# Shaping a minibinder against a clostridial thioredoxin

A tryptophan just ahead of the active-site cysteines is the most distinctive residue of the site studied here, on a thioredoxin from Clostridia. An 88-residue minibinder against this site was mutated stepwise, and each mutant was compared with the best so far, called the working design. All structures and effects on binding were computed from a model's assessment of the interface, and none was measured.

Target sequence: MIAMNSETFNQHVSAGERDVLVEFWAPWCVYCRRIAPALERVAEQYEGALAIGTVNIDEEPLLAAREQIEVIPTLILYRNGKALGSIVAPESKARIEEFIRQTRGA

Starting binder sequence: NERREEIKRRIRELIRQLAYVYVKILELGDREAREAFEKAYYRYLRFLYENPDDITEEDIRVLAMKIKIMERYVRFLEREKARRRRRQ

Computed backbone of the complex, before any changes:
């Protein structure tokens, strides 16, 4: 998983060739901590096929504002710099996988 | 001057809003949520008190946005607590 700032977000999301899943989170968010192991397993499963990054909104508030983040945790799937879809507070690896499949392929 | 006084007024408002969110966290009675929030709470207070003359309007907008996300997160926690009580 890639800890993103504005520069690396742009490199992977805007300029990158792969789909990118990005989690917006904060250290004070307990639900964000709870889903972290599941997100790490998703990252291992999709290695090479899907880039997975994280954005700490306490450190990147302008990026969070630009991407219109209102609630955390929020996961957004990007393709060619555009948000394809989002999910708020998924509770399991299975929910994240379902979101990815539905959003990438419909 | 007027701009500086408005910034100071906005800082006081942000401090009050942040304290209000903290009271809501305390009312939830969730130790893990409280401990995680307190770290951010004191960091935001230090920022506001340490060099108030250096705080810009953009700094205020950024912090106001962060506090709003915190408030929405607290409301999410309140809804989860209420949902669990209805099941009991």

The binder initially met the target through its second and third helices. Both lay against target W28, with contacts extending to target V30 and Y31 on one side and D58 and P61 on the other.

## 1. R72Y and F76E

In binder helix 3, R72 lay against target E70 and V71 and hydrogen-bonded to the E70 backbone, while F76 rested on target Y31. With R72Y and F76E, the predicted grip loosened. Y72 kept only the V71 contact, whereas E76 still touched Y31. Losing arginine's hydrogen bond was a plausible cause, although the mutations were not separated.

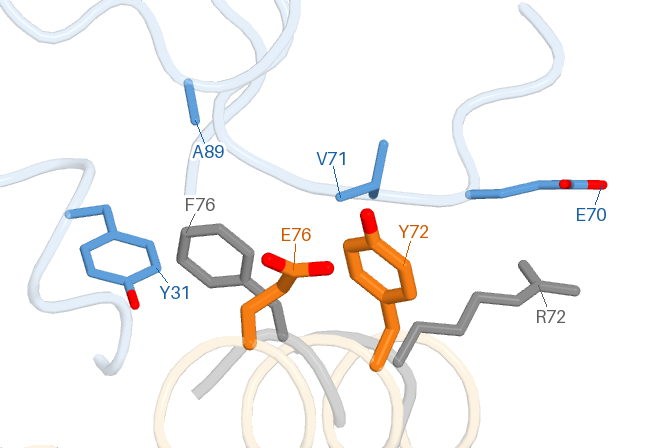
R72Y and F76E near target Y31, E70, V71 and A89, with old side chains gray, new ones orange and target residues blue. The close-ups each come from a single predicted structure, whose polar contacts are dashed; the description keeps to bonds found in a majority of the models.

## 2. R43L and R72Y

R43L replaced a helix 2 arginine that formed a salt bridge with target D58, and R72Y again altered the partner of target E70. The model expected binding to fall. L43 found no stable contact, and Y72 touched only target V71. Removing arginines from beside acidic target residues probably cost useful polar interactions.

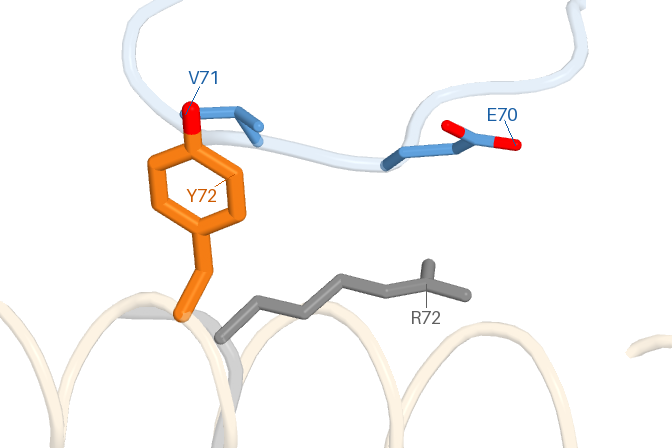
R72Y beside target E70 and V71.

## 3. E58Y and M70N

E58Y and M70N changed helix 3, where E58 grazed target L62 and M70 lay against target W28. Of the two designs, the working design was by far the better predicted binder. Y58 settled on L62 and N70 still met W28, but binder A40 lost that tryptophan. A polar amide may have suited the indole ring less than methionine did, though the tyrosine could also have contributed.

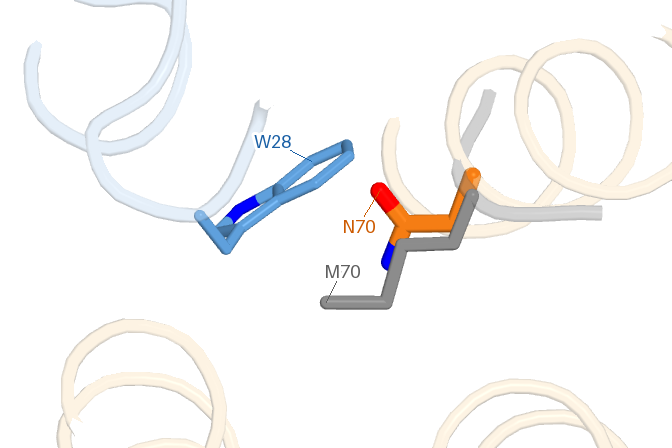
M70N beside target W28.

## 4. K66F and Y73L

In helix 3, K66 touched target D58 and P61 and hydrogen-bonded to the D58 backbone. Y73 touched target W28 and C29 and bonded to the backbone of V30 and Y31. K66F with Y73L was predicted to render the binder far less potent. The pose shifted, leaving F66 without a stable partner and L73 with only W28. Neither new side chain could form hydrogen bonds, which may have unsettled the helix.

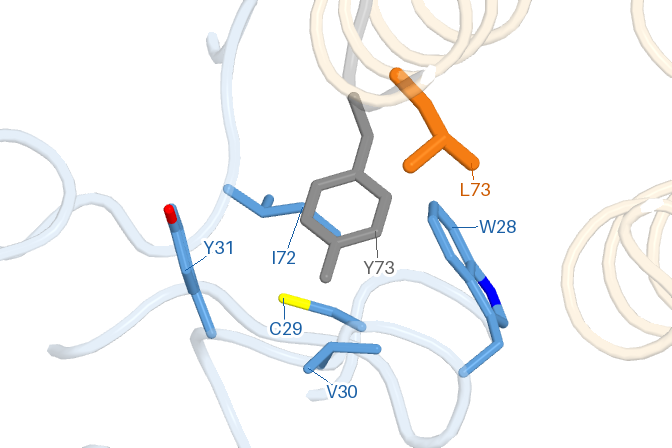
Y73L among target W28, C29, V30, Y31 and I72.

## 5. Y41A and V62A

Y41A trimmed a helix 2 residue with no lasting target contact, and V62A a helix 3 residue resting on target P61. The modelled grip tightened, and this mutant became the working design. A62 touched both P61 and L62 of the target, and binder E58 now lay against L62 too. The smaller side chain perhaps let the helix sit closer, although an indirect effect of Y41A remained possible.

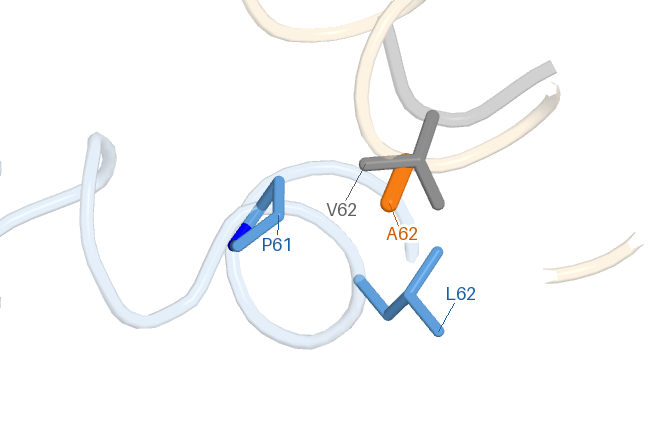
V62A beside target P61 and L62.

## 6. E32Y and F37L

In helix 2 of the working design, E32 touched target V30 and formed a salt bridge with target R33, while F37 brushed target W28. For E32Y with F37L, the model expected binding to fall sharply. The binder shifted, bringing Y32 onto W28 and leaving L37 unengaged, and its R43 and Y44 lost their bonds to target D58. The charge pair may have helped hold helix 2 in register.

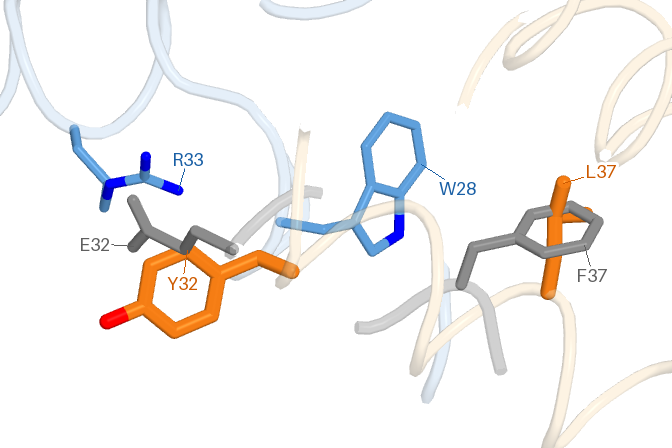
E32Y and F37L near target W28 and R33, with the old binder laid onto the new pose.

## 7. A33T

A33T enlarged a helix 2 residue that only skimmed target V30. Of the two designs, the mutant was the better predicted binder, and it was carried forward. T33 still only skimmed V30, while binder F76 gained a contact with target V71. The gain belonged to this mutation alone, but the local contacts did not explain it.

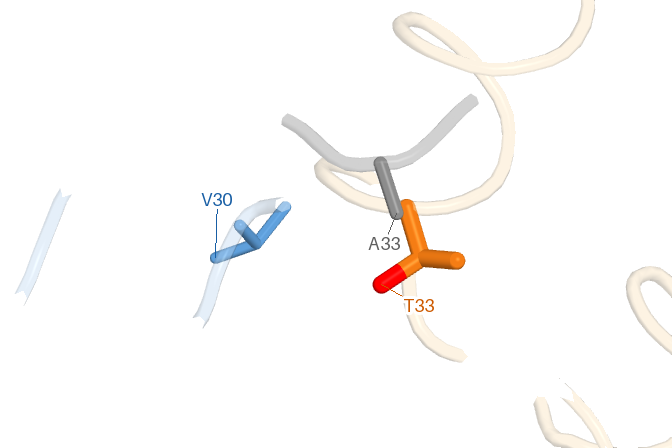
A33T beside target V30.

## 8. E58M and R84I

In helix 3, E58 rested on target L62 and R84 hydrogen-bonded to target Y31. E58M with R84I was expected to make the binder less potent. M58 retained L62, but I84 made no lasting contact. The lost hydrogen bond may have mattered, as may the lost negative charge near target R66.

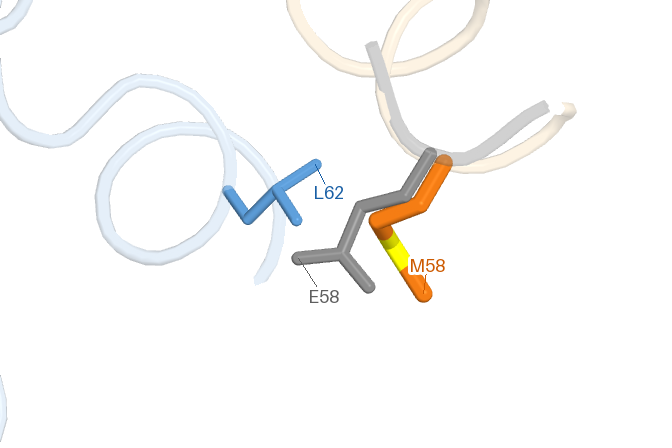
E58M beside target L62.

## 9. E80R

E80R reversed the charge of a helix 3 glutamate lying close to the similarly charged target E91. The predicted grip neither tightened nor loosened, so E80 stayed. R80 formed a salt bridge with E91 and a hydrogen bond with target Y31, but binder Y44 lost its bond to target W28, and F76 left target V71. These changes may have cancelled out.

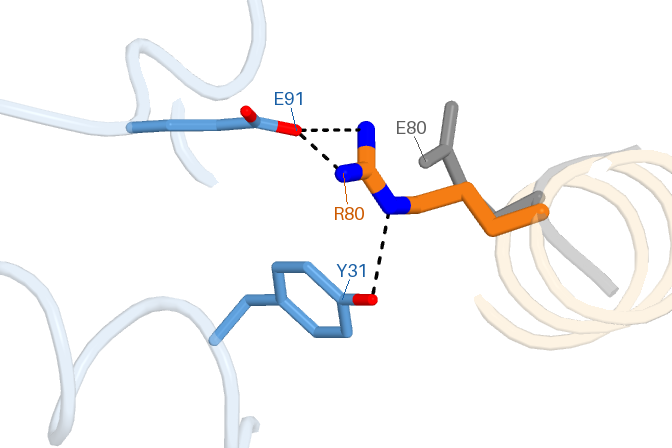
E80R near target Y31 and E91.

## 10. K66L and Y73E

Binder K66 lay against target D58 and P61, while Y73 touched target W28, C29, Y31 and I72 and bonded to the V30 and Y31 backbone. For K66L with Y73E, the model expected binding to rise, and both mutations joined the working design.

In a shifted pose, L66 met target I57, and E73 kept the W28 contact and the V30 backbone bond. Binder D30 gained a salt bridge with target R33 and T33 reached W28, although R43 lost its bridge to D58. Leucine plausibly suited the nonpolar I57, while glutamate, unlike the earlier leucine at 73, could accept a backbone hydrogen bond. Neither mutation could be credited alone.

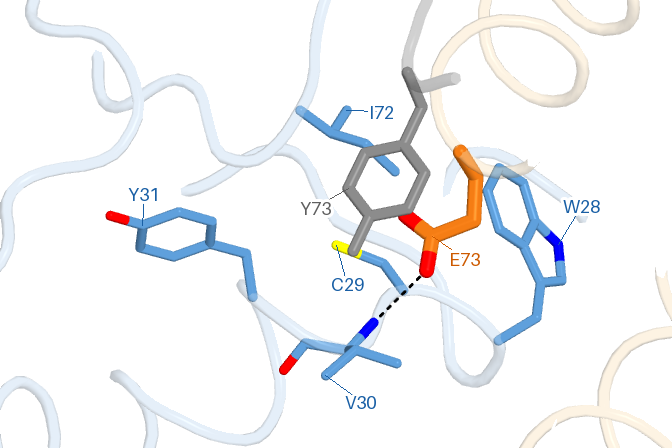
Y73E among target W28, C29, V30, Y31 and I72.

## 11. A40K and E73D

A40K enlarged a helix 2 alanine lying against target D58, and E73D shortened the side chain reaching target W28 and the V30 backbone. Of the two designs, the working design was much the stronger predicted binder. The mutant could not be placed reliably, so its contacts were unknown. Lysine may have crowded the interface, or aspartate may have fallen short of the backbone.

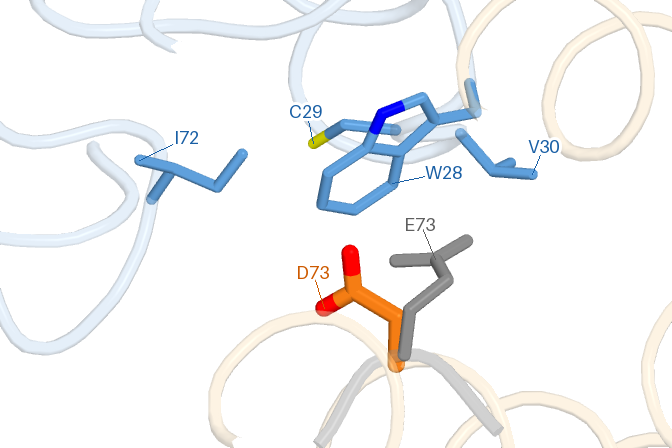
E73D near target W28, C29, V30 and I72, with the mutant laid onto the earlier design's pose.

## 12. I69Y

Binder I69, in helix 3, nestled among target W28, I57, I69, E70 and I72. I69Y was predicted to leave the binder less potent. The tyrosine reached target A64 and bonded to the backbone of target I69, but lost target I72, and binder F37 came away from W28. This largely hydrophobic patch seemed to fit a compact branched side chain better than a long ring.

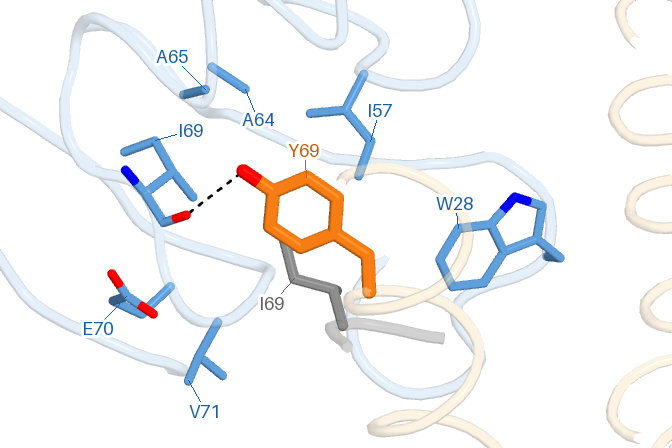
Binder I69Y among target W28, I57, A64, A65, I69, E70 and V71.

## 13. T33Y and M65I

Binder T33 now touched target W28 and hydrogen-bonded to target R33, while M65 in helix 3 lay on target A65 and Q68. With T33Y and M65I, the computed grip loosened greatly. Y33 lay against target V30 and R33 instead, I65 made only glancing contacts, and binder D30 lost its salt bridge. Excess bulk at 33 or reduced reach at 65 could have been responsible.

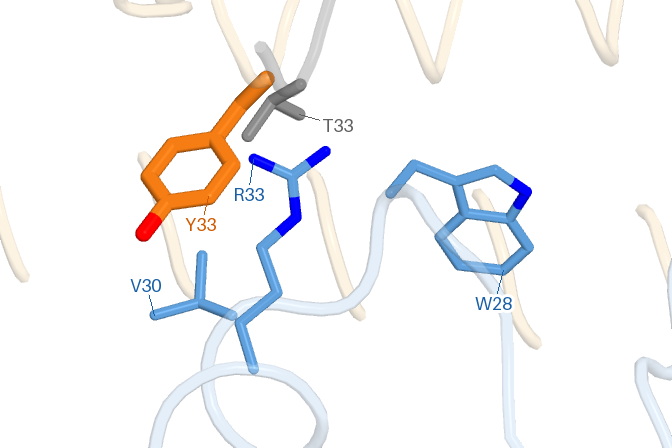
T33Y near target W28, V30 and R33.

## 14. T33L and L77A

T33L removed the hydroxyl beside target R33, and L77A shortened a helix 3 residue that grazed target V30. The model expected binding to fall steeply. L33 kept target W28 without the R33 bond, A77 had no stable partner, and binder A40 and Y44 lost contacts with target D58. This again suggested that a small polar residue suited position 33, although L77A confounded the comparison.

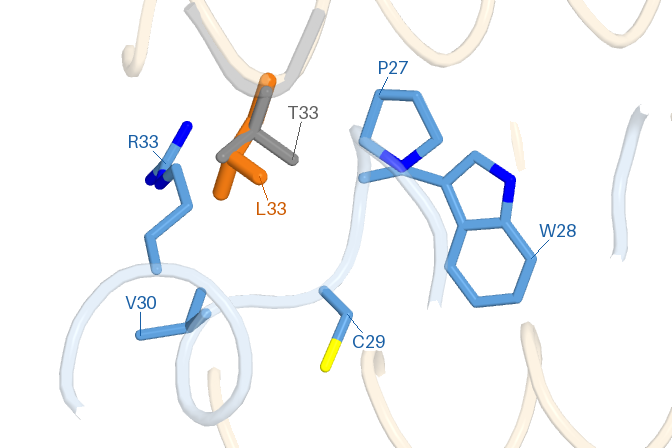
T33L among target P27, W28, C29, V30 and R33.

## 15. F76V

F76V removed a helix 3 ring that rested on target V30 and Y31. Neither design emerged as the better predicted binder, and F76 was retained. V76 kept only Y31, suggesting that the V30 contact added little.

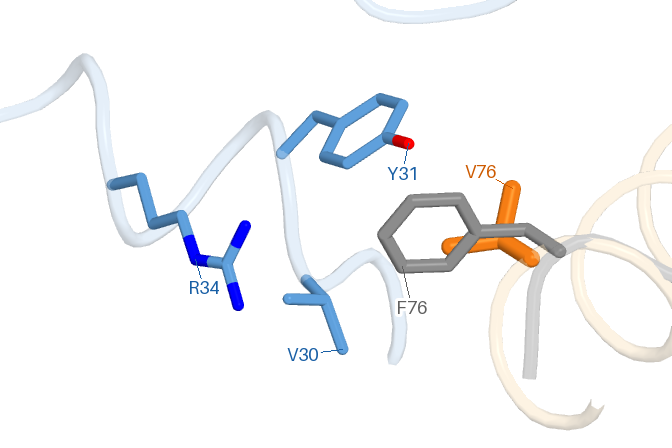
F76V near target V30, Y31 and R34.

## 16. F76L

F76L put leucine in place of the same ring beside target V30 and Y31. It was expected to leave the binder about equally potent, and the working design stood. L76 also touched Y31 alone, so an aliphatic side chain appeared sufficient here.

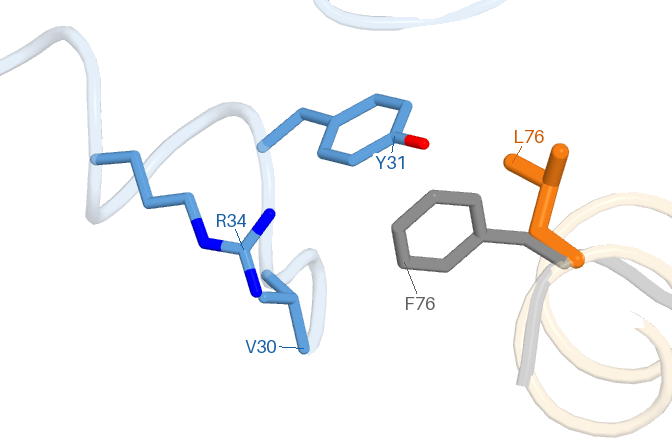
F76L near target V30, Y31 and R34.

## What the target favored

The best design carried A33T, Y41A, V62A, K66L and Y73E. It was predicted to bind far better than the start, through a confidently modelled interface.

Final binder sequence: NERREEIKRRIRELIRQLAYVYVKILELGDRETREAFEKAAYRYLRFLYENPDDITEEDIRALAMLIKIMEREVRFLEREKARRRRRQ

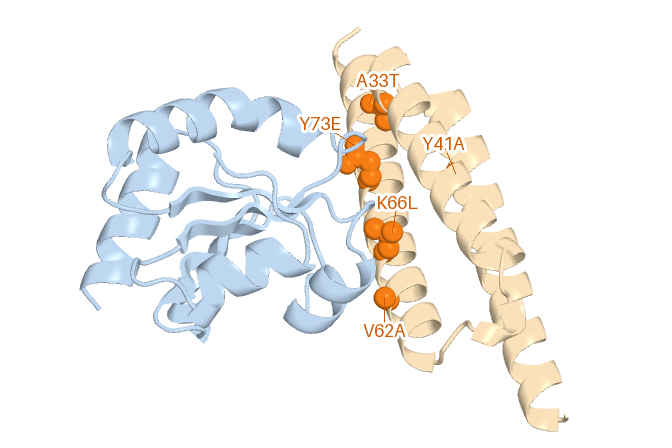
The final complex, with the target pale blue, the binder pale orange and side chains that differ from the start as orange spheres.

The predictions favored surrounding target W28 with binder T33, A36, F37, I69, M70 and E73, and covering target I57 with the aliphatic L66 and I69. They also favored designs with a small residue at 62, against target P61 and L62, and methionine at 65. Position 76 accepted phenylalanine, valine or leucine.

Around this core, the preferred design held polar partners for the target backbone, with binder E73 at target V30, R72 at E70 and Y44 at D58. Acidic binder residues met the target's arginines, D30 and E32 pairing with R33, and E58 with R66.

The predictions disfavored tyrosine at binder position 69 and gave no reward for a new salt bridge from position 80. On the weaker evidence of paired mutations, they also argued against bulky residues at 33 or 40, asparagine at 70, leucine or aspartate at 73, and removing the charge at 32, 58 or 72.